# A minibinder interface on methyltransferase type 12

A helix-borne phenylalanine, flanked in sequence by arginines, is the most distinctive residue of this site on methyltransferase type 12 from the Microgenomates group. All structures and outcomes described here came from computational models, and experiments might give different answers.

Target sequence: MLAMSDDDLRSLIKRFRHTRYNGWRNYKGKWRKYMGMDDTTGKIILDLGCGVGIESLELALAGNDVIAADLVPANIELAQRVAALYGRPVRTALVGWEPPYVDLSDDSIDILYMNGVLHHIPHAHDLIRASLAWLRPGGEIRAMLYSDRGWAKYVGVVVPPFDSDVTQHPHFRKFLRAFDRVGYHADWYSRKRLEWRFGDIVDISMYKYITNDDRYAVTRMVPK

Starting binder sequence: RFPFDPFEKLLLKFARYMKDRFQEAFPDRSPEDLRPLMSRFLFSMFDDYDPDFIDRLLREVFR

Folding the sequences together gives this model.
């Protein structure tokens, strides 16, 4: 069995926190600002697709009650260990691919928080609808996702119509390779495409580009 | 090919640790089936790194 000492892990996490927030994701501090990492406190936050748990850690350090959730049990285990190293333990949840996605009570969270998740969800409307039951009154959704920019530069064609099925686009595979390194499934979202897909159940309260090339954006959504 | 520097050795140790965690999570999967999951994880987590470096980590971990 391979082990990772607390000191080694602490060293890695220190480096990851530095590079993550001083790198491309946080160009001019916009990602951190628009996701509210510095000014959100005292909230119950579901970090859906938590990965290593760096955002979960940041939110917990800011004084929030964080539920670190992921499809992969190993990621949840890591996120929990990472938070514990900093004296800020998080709760955990295993994510499923189909409803109910996460075993959560109605009115149990203040914020659904998704970094790089929503654009990979084929049935995204079902996920957003399910999450509205979890949200307490005044609750909201915050997501980082692929934007409507970069198609001309990286795919070589104009961005598709806001209401089109990206999987049927003649350049779908080129879009995947340009935006998503794994190349399995992804979508893109403008404010108008978010309104088209989710506007029956949420209002889009924010849409802001966050990267140097504007290929990523942050959106905030509130239940209708 | 260059030897891993001290931090890169720490990343390799981390990658091996995570492979063991993935294997525990998916006990019936072969190393061949785990590699795509690990690739997705490493490329997502270390997207500031040269893709060739990530490929080197994967090759070492699944050696």
């Amino acid at each position: 069995m391979l082990a990772m000492s607390d000191d080694d892990l602490r060293s890695l996490i220190k480096r990851f926190r530095h590079t993550r927030y001083n790198g491309w994701r946080n160009y001019k501090g916009k990602w951190r600002k628009y996701m509210g990492m510095d000014d959100t406190t005292g909230k119950i936050i579901l970090d859906l697709g938590c990965g290593v748990g760096i955002e979960s850690l940041e939110l917990a350090l800011a004084g929030n009650d964080v539920i670190a959730a992921d499809l992969v049990p190993a990621n949840i285990e890591l996120a929990q260990r990472v938070a514990a190293l900093y004296g800020r333990p998080v709760r955990t949840a295993l994510v499923g691919w189909e409803p109910p996605y996460v075993d959560l009570s109605d009115d149990s969270i203040d914020i659904l928080y998704m970094n790089g998740v929503l654009h990979h969800i084929p049935h995204a409307h079902d996920l957003i609808r399910a999450s509205l039951a979890w949200l307490r009154p005044g609750g909201e959704i915050r997501a980082m996702l692929y934007s409507d920019r970069g198609w001309a530069k990286y795919v070589g064609v104009v961005v598709p119509p806001f209401d089109s099925d990206v999987t049927q686009h003649p350049h779908f595979r080129k879009f995947l390779r340009a935006f998503d390194r794994v190349g399995y499934h992804a979508d893109w979202y403008s404010r108008k495409r978010l309104e088209w897909r989710f506007g029956d159940i949420v209002d889009i309260s924010m849409y802001k580009y966050i990267t140097n090339d504007d290929r990523y954006a942050v959106t905030r959504m509130v239940p209708k | 090919r260059f030897p891993f520097d001290p931090f890169e050795k720490l990343l390799l140790k981390f990658a091996r640790y995570m492979k063991d965690r993935f294997q525990e999570a998916f006990p019936d999967r072969s190393p061949e089936d785990l590699r795509p999951l690990m690739s997705r994880f490493l490329f997502s987590m270390f997207d500031d790194y040269d893709p060739d470096f990530i490929d080197r980590l994967l090759r070492e971990v699944f050696r």

In the starting model, the phenylalanine, target F16, met binder L11 from the first helix, M45 from the second and F46 from the following loop. A script chose mutations in this 63-residue binder, and each design was built on and compared with the template, the best design so far.

## The helical face

The first design was F14W+F41H. Binder F14 had rested against target M4, L12 and L78, and binder F41 against target V52 and N75. The pair was predicted to diminish binding. W14 reached target F16 and V52 but left M4, while H41 only grazed its former partners. A bulkier ring at 14 or a more polar one at 41 may have suited this largely hydrophobic surface poorly.

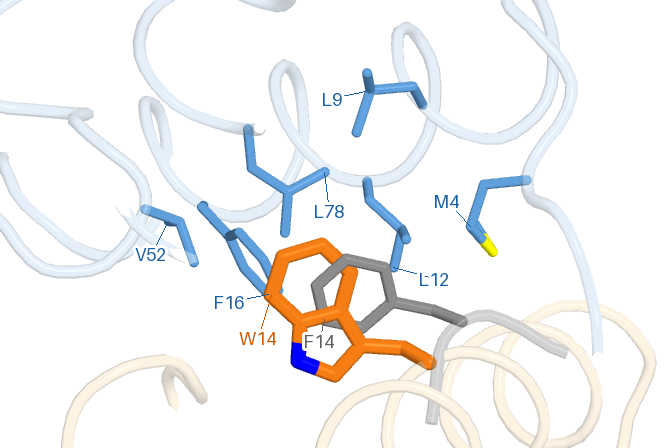
F14W is shown near target F16, V52 and L78, with the old side chain gray, the new one orange and target residues blue. Each close-up shows one of several predicted models, with close polar atoms joined by dashes; the text follows the consensus of the predictions, so the two can differ.

In L10K+R21Y+Y49D, binder L10 had contacted target D8 and L12, R21 had formed a salt bridge with target E77, and Y49 had brushed target R15 and R181. Predicted binding was greatly diminished. The model could not place the binder reliably, leaving no contacts to explain the loss.

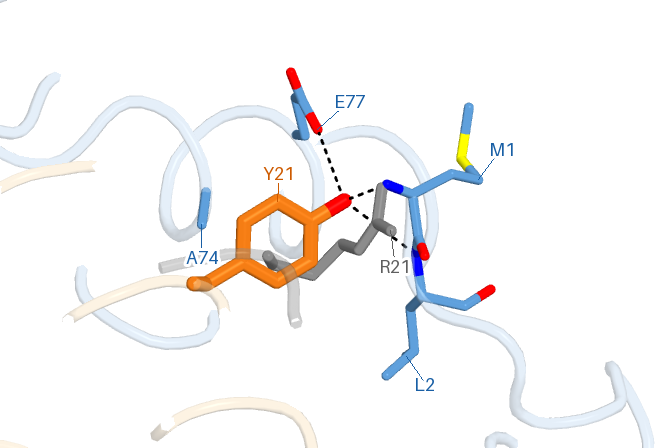
R21Y is shown with target M1, L2, A74 and E77.

## The loop and the helix edges

F46A+D47P replaced the binder ring beside target F16 and an aspartate that touched target W24 and paired with R25. Predicted binding hardly changed, and the template was retained. A46 scarcely reached F16, while P47 lay against target T19 and W24. New contacts, including a salt bridge from binder R40 to target D180, may have offset the losses.

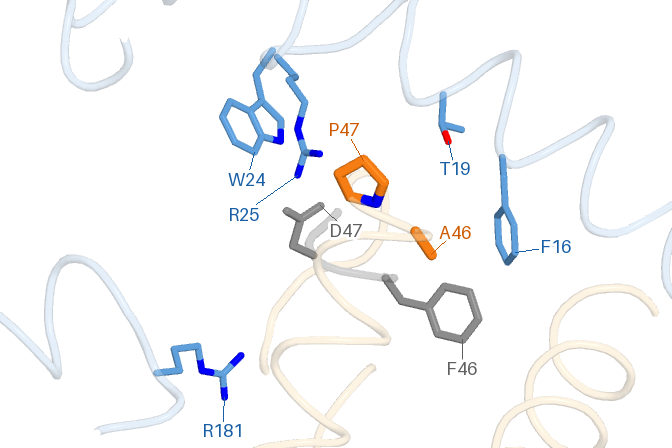
D47P and F46A are shown with target F16, T19, W24 and R25.

D20W+D47L altered the same aspartate along with binder D20, which had hydrogen-bonded to the backbone of target L2. This design was predicted to diminish binding sharply. No dependable bound arrangement emerged. Neither new side chain could accept a hydrogen bond as aspartate does, but the cause remained uncertain.

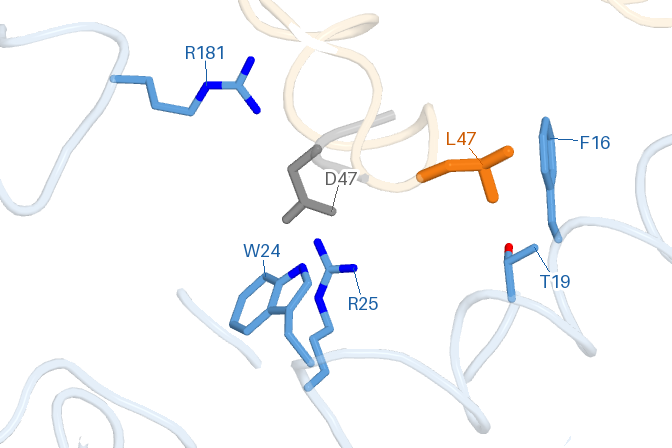
D47L, with the variant laid onto the earlier design's pose, is shown near target W24 and R25.

M38L+D47P changed binder M38, which had no lasting target contact, and again removed the aspartate beside target W24 and R25. The model predicted diminished binding. L38 also made no lasting contact, and P47 kept W24 without the salt bridge. Since the earlier proline design had held level, L38 may have disturbed the binder's own packing, although this was not isolated.

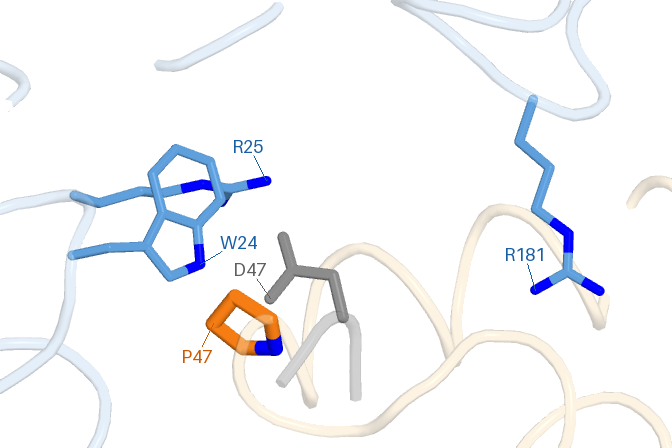
D47P is shown with target W24, R25 and R181.

L10M+Y17E+F43A involved both helices. Binder L10 had met target D8 and L12, Y17 had touched target M4 and hydrogen-bonded to R81, and F43 had a backbone-mediated hydrogen bond with target R181. Together the mutations were predicted to diminish binding. M10 added target S11 and E17 bonded to the backbone of target A3, but A43 lost R181. Removing aromatic bulk may have loosened the fit, as the first helix also lost target P73 and A74.

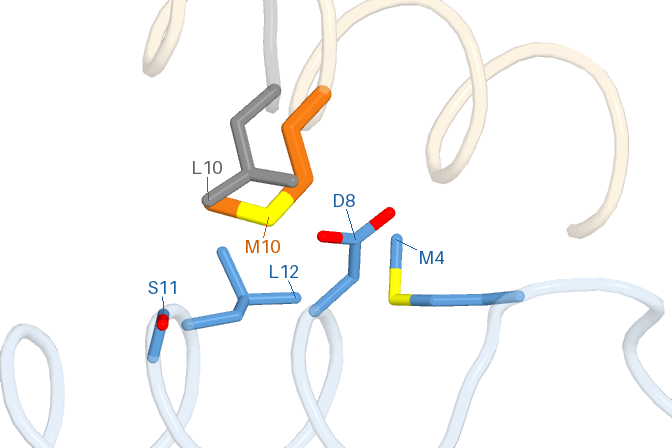
L10M is shown with target M4, D8, S11 and L12.

P51E replaced a third-helix proline that only skimmed target R181. Predicted binding stayed about level, and the mutation was not kept. E51 remained just as peripheral, apparently too loosely engaged for its opposite charge to matter.

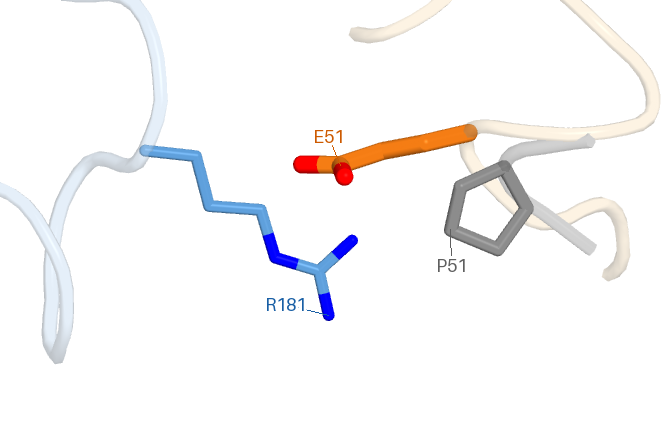
P51E is shown beside target R181.

## The hydrophobic centre and its surroundings

Binder M45 had lain against target F16 and V52. The single mutation M45L was predicted to boost binding, and this design became the template. L45 kept both partners, and its branched, less flexible side chain plausibly fitted them better. Binder F26 gained target V72, while the binder's polar links to target E77 and R81 disappeared, suggesting that these were dispensable.

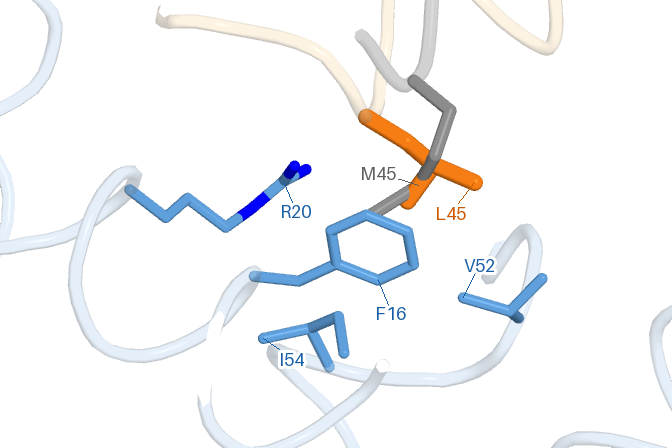
M45L is shown with target F16, R20, V52 and I54.

F46H+D47E+Y49K rewrote the binder loop, where F46 had touched target F16, D47 had engaged W24 and R25, and Y49 had hydrogen-bonded to R15. Binding was predicted to diminish. H46 left F16, E47 touched only target T19, and K49 found no stable partner. The salt bridge from binder D48 to target R15 also vanished, so the loop seemed to have lost much of its grip.

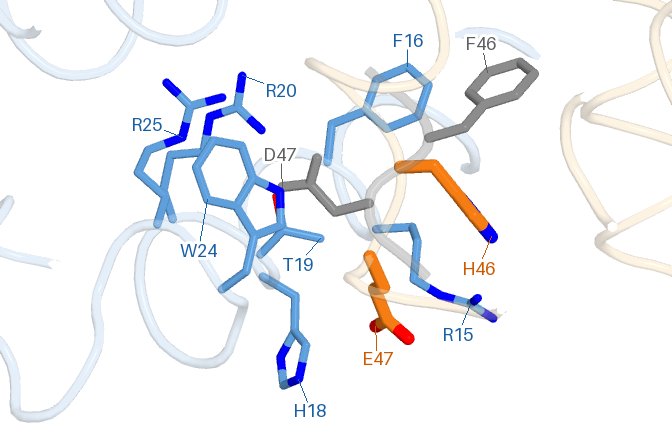
D47E and F46H are shown with target R15, F16, T19, W24 and R25.

P51E was tried again on the new template, in which the proline rested against target R181. It made no appreciable difference to predicted binding and was set aside. E51 did form a salt bridge with R181, but ion pairs at an interface edge often barely repay the cost of shedding water.

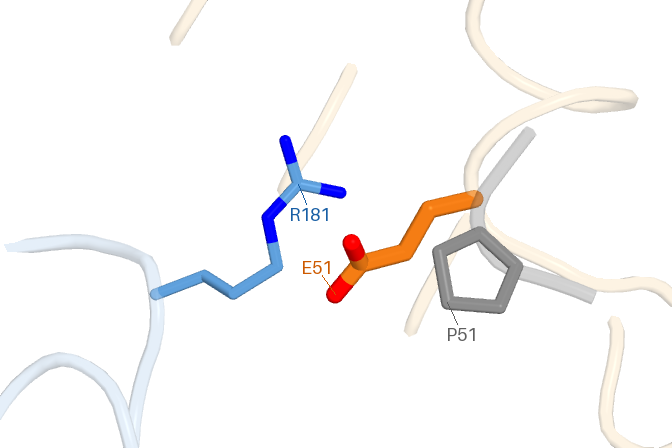
P51E is shown with target R181.

Binder S44 had made backbone-mediated hydrogen bonds with target R20 and R25. With S44D, predicted binding was essentially unchanged, so the template stood. D44 preserved these bonds, which probably depended little on the side chain.

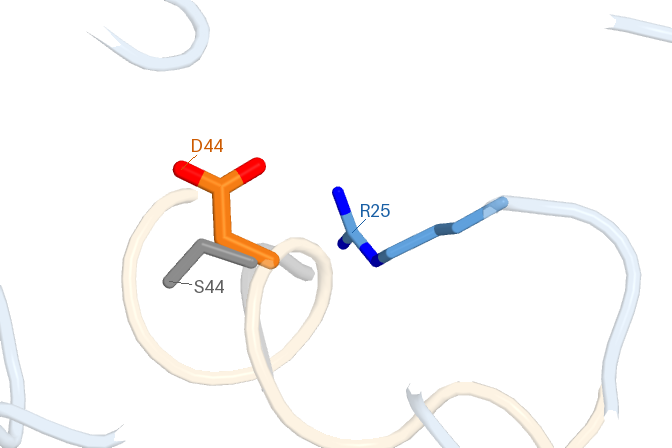
S44D is shown beside target R25.

## The target's N-terminus and the second binder helix

L10A+K13E+S44T changed that serine, binder L10 beside target D8 and L12, and binder K13, which had touched target M4 and formed a salt bridge with D8. The combination was predicted to diminish binding. A10 and T44 kept their partners, and E13 bonded to the M4 backbone but brought a negative charge close to D8. Repulsion was a plausible cause, though the smaller side chain at 10 could have contributed.

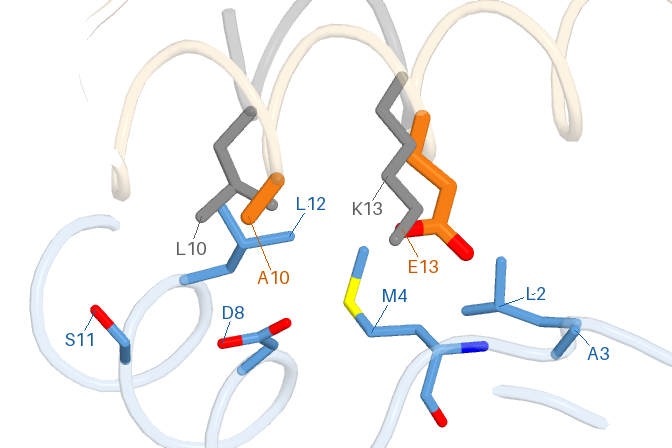
K13E and L10A are shown with target M4, D8, S11 and L12.

In R40H+F46V, binder R40 had touched target H120 and paired with D180, while F46 had contacted target F16. A boost in binding was predicted, and both mutations entered the template. H40 settled against target V182, and V46 retained the F16 contact that alanine and histidine had largely or wholly lost. Compact side chains may have seated the binder better, although neither mutation was tested alone. The salt bridge from binder K13 to target D8 was also lost, so it appeared inessential.

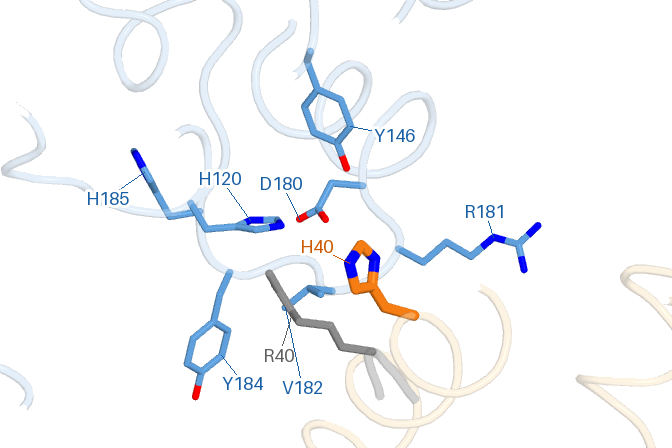
R40H is shown with target H120, D180, V182 and Y184.

R29Y+L45E replaced binder R29, which had touched and hydrogen-bonded to target Y184, and the leucine against target F16 and V52. These mutations were predicted to diminish binding. Y29 kept the contact without the hydrogen bond. E45 gained a salt bridge with target R20 but still lay against F16 and V52, where burying a carboxylate probably cost more than the pairing returned.

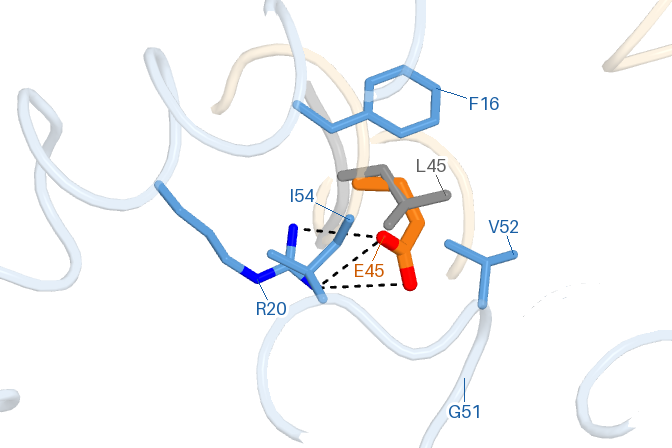
L45E is shown with target F16, R20, V52 and I54.

## The rim around target W24 and V182

P36G+D47P+P51E changed binder P36, which had grazed target R181 and V182, D47, which had touched and hydrogen-bonded to target W24, and P51, marginally near R181. This design was predicted to boost binding and was adopted as the template. P47 lay against target T19, while G36 and E51 stayed peripheral. The contacts did not explain the gain. P51E alone had been neutral and earlier D47P designs had not helped, so G36 or the changed surroundings may have mattered.

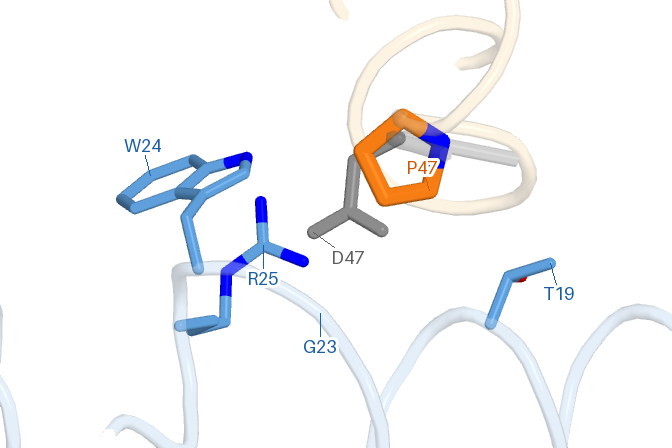
D47P is shown with target T19, G23, W24 and R25.

P3E+D33Q altered binder P3, which had no persistent target contact, and D33, which had brushed target V182. Predicted binding remained much the same, and neither mutation was carried forward. E3 stayed unengaged, and Q33 hydrogen-bonded to target Y184, evidently adding little at this edge.

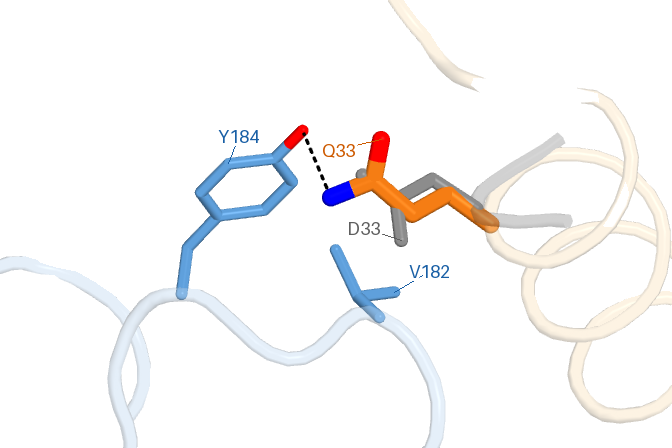
D33Q is shown with target V182 and Y184.

## The interface as a whole

The best design carried P36G+R40H+L45 in place of the original residues at 36, 40 and 45, together with F46V+D47P+P51E. Its interface was modelled with confidence, and these mutations were predicted to boost binding greatly over the start.

Final binder sequence: RFPFDPFEKLLLKFARYMKDRFQEAFPDRSPEDLRGLMSHFLFSLVPDYDEDFIDRLLREVFR

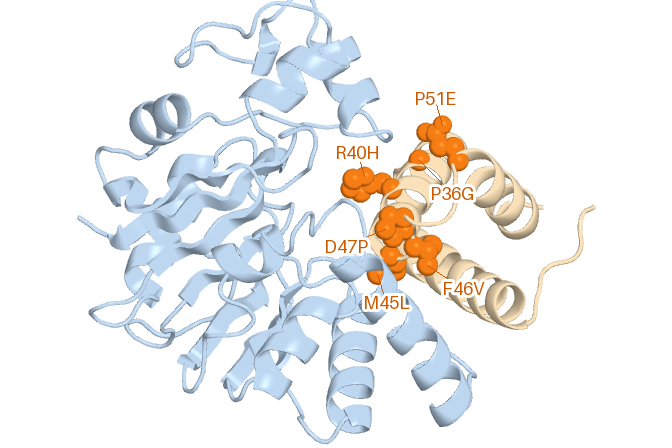
The final complex is shown with the target pale blue, the binder pale orange and side chains that differ from the start as orange spheres.

The predictions favored nonpolar coverage of target L12, F16 and V52, supplied by binder F7, L11, F14, F41, L45 and V46. Leucine at 45 was the only gain traced to a single mutation, and valine sufficed at 46. Further hydrophobic side chains extended the interface: binder L10 and Y17 along the target's N-terminus, M18, F22 and F26 around target V72 and A74, and L37 on target V182. At the rim, the favored design placed binder P47 against target T19, acidic D48 and aromatic Y49 against target R15, and S39 and S44 in hydrogen bonds with target arginines.

The predictions disfavored designs with polar or charged residues at binder 41, 45 or 46, tryptophan at 14 or 20, or an acid at 13 near target D8, though each came with other mutations. Extra peripheral salt bridges and hydrogen bonds offered little predicted benefit, whereas close nonpolar packing around target F16 appeared to be what this site rewarded most.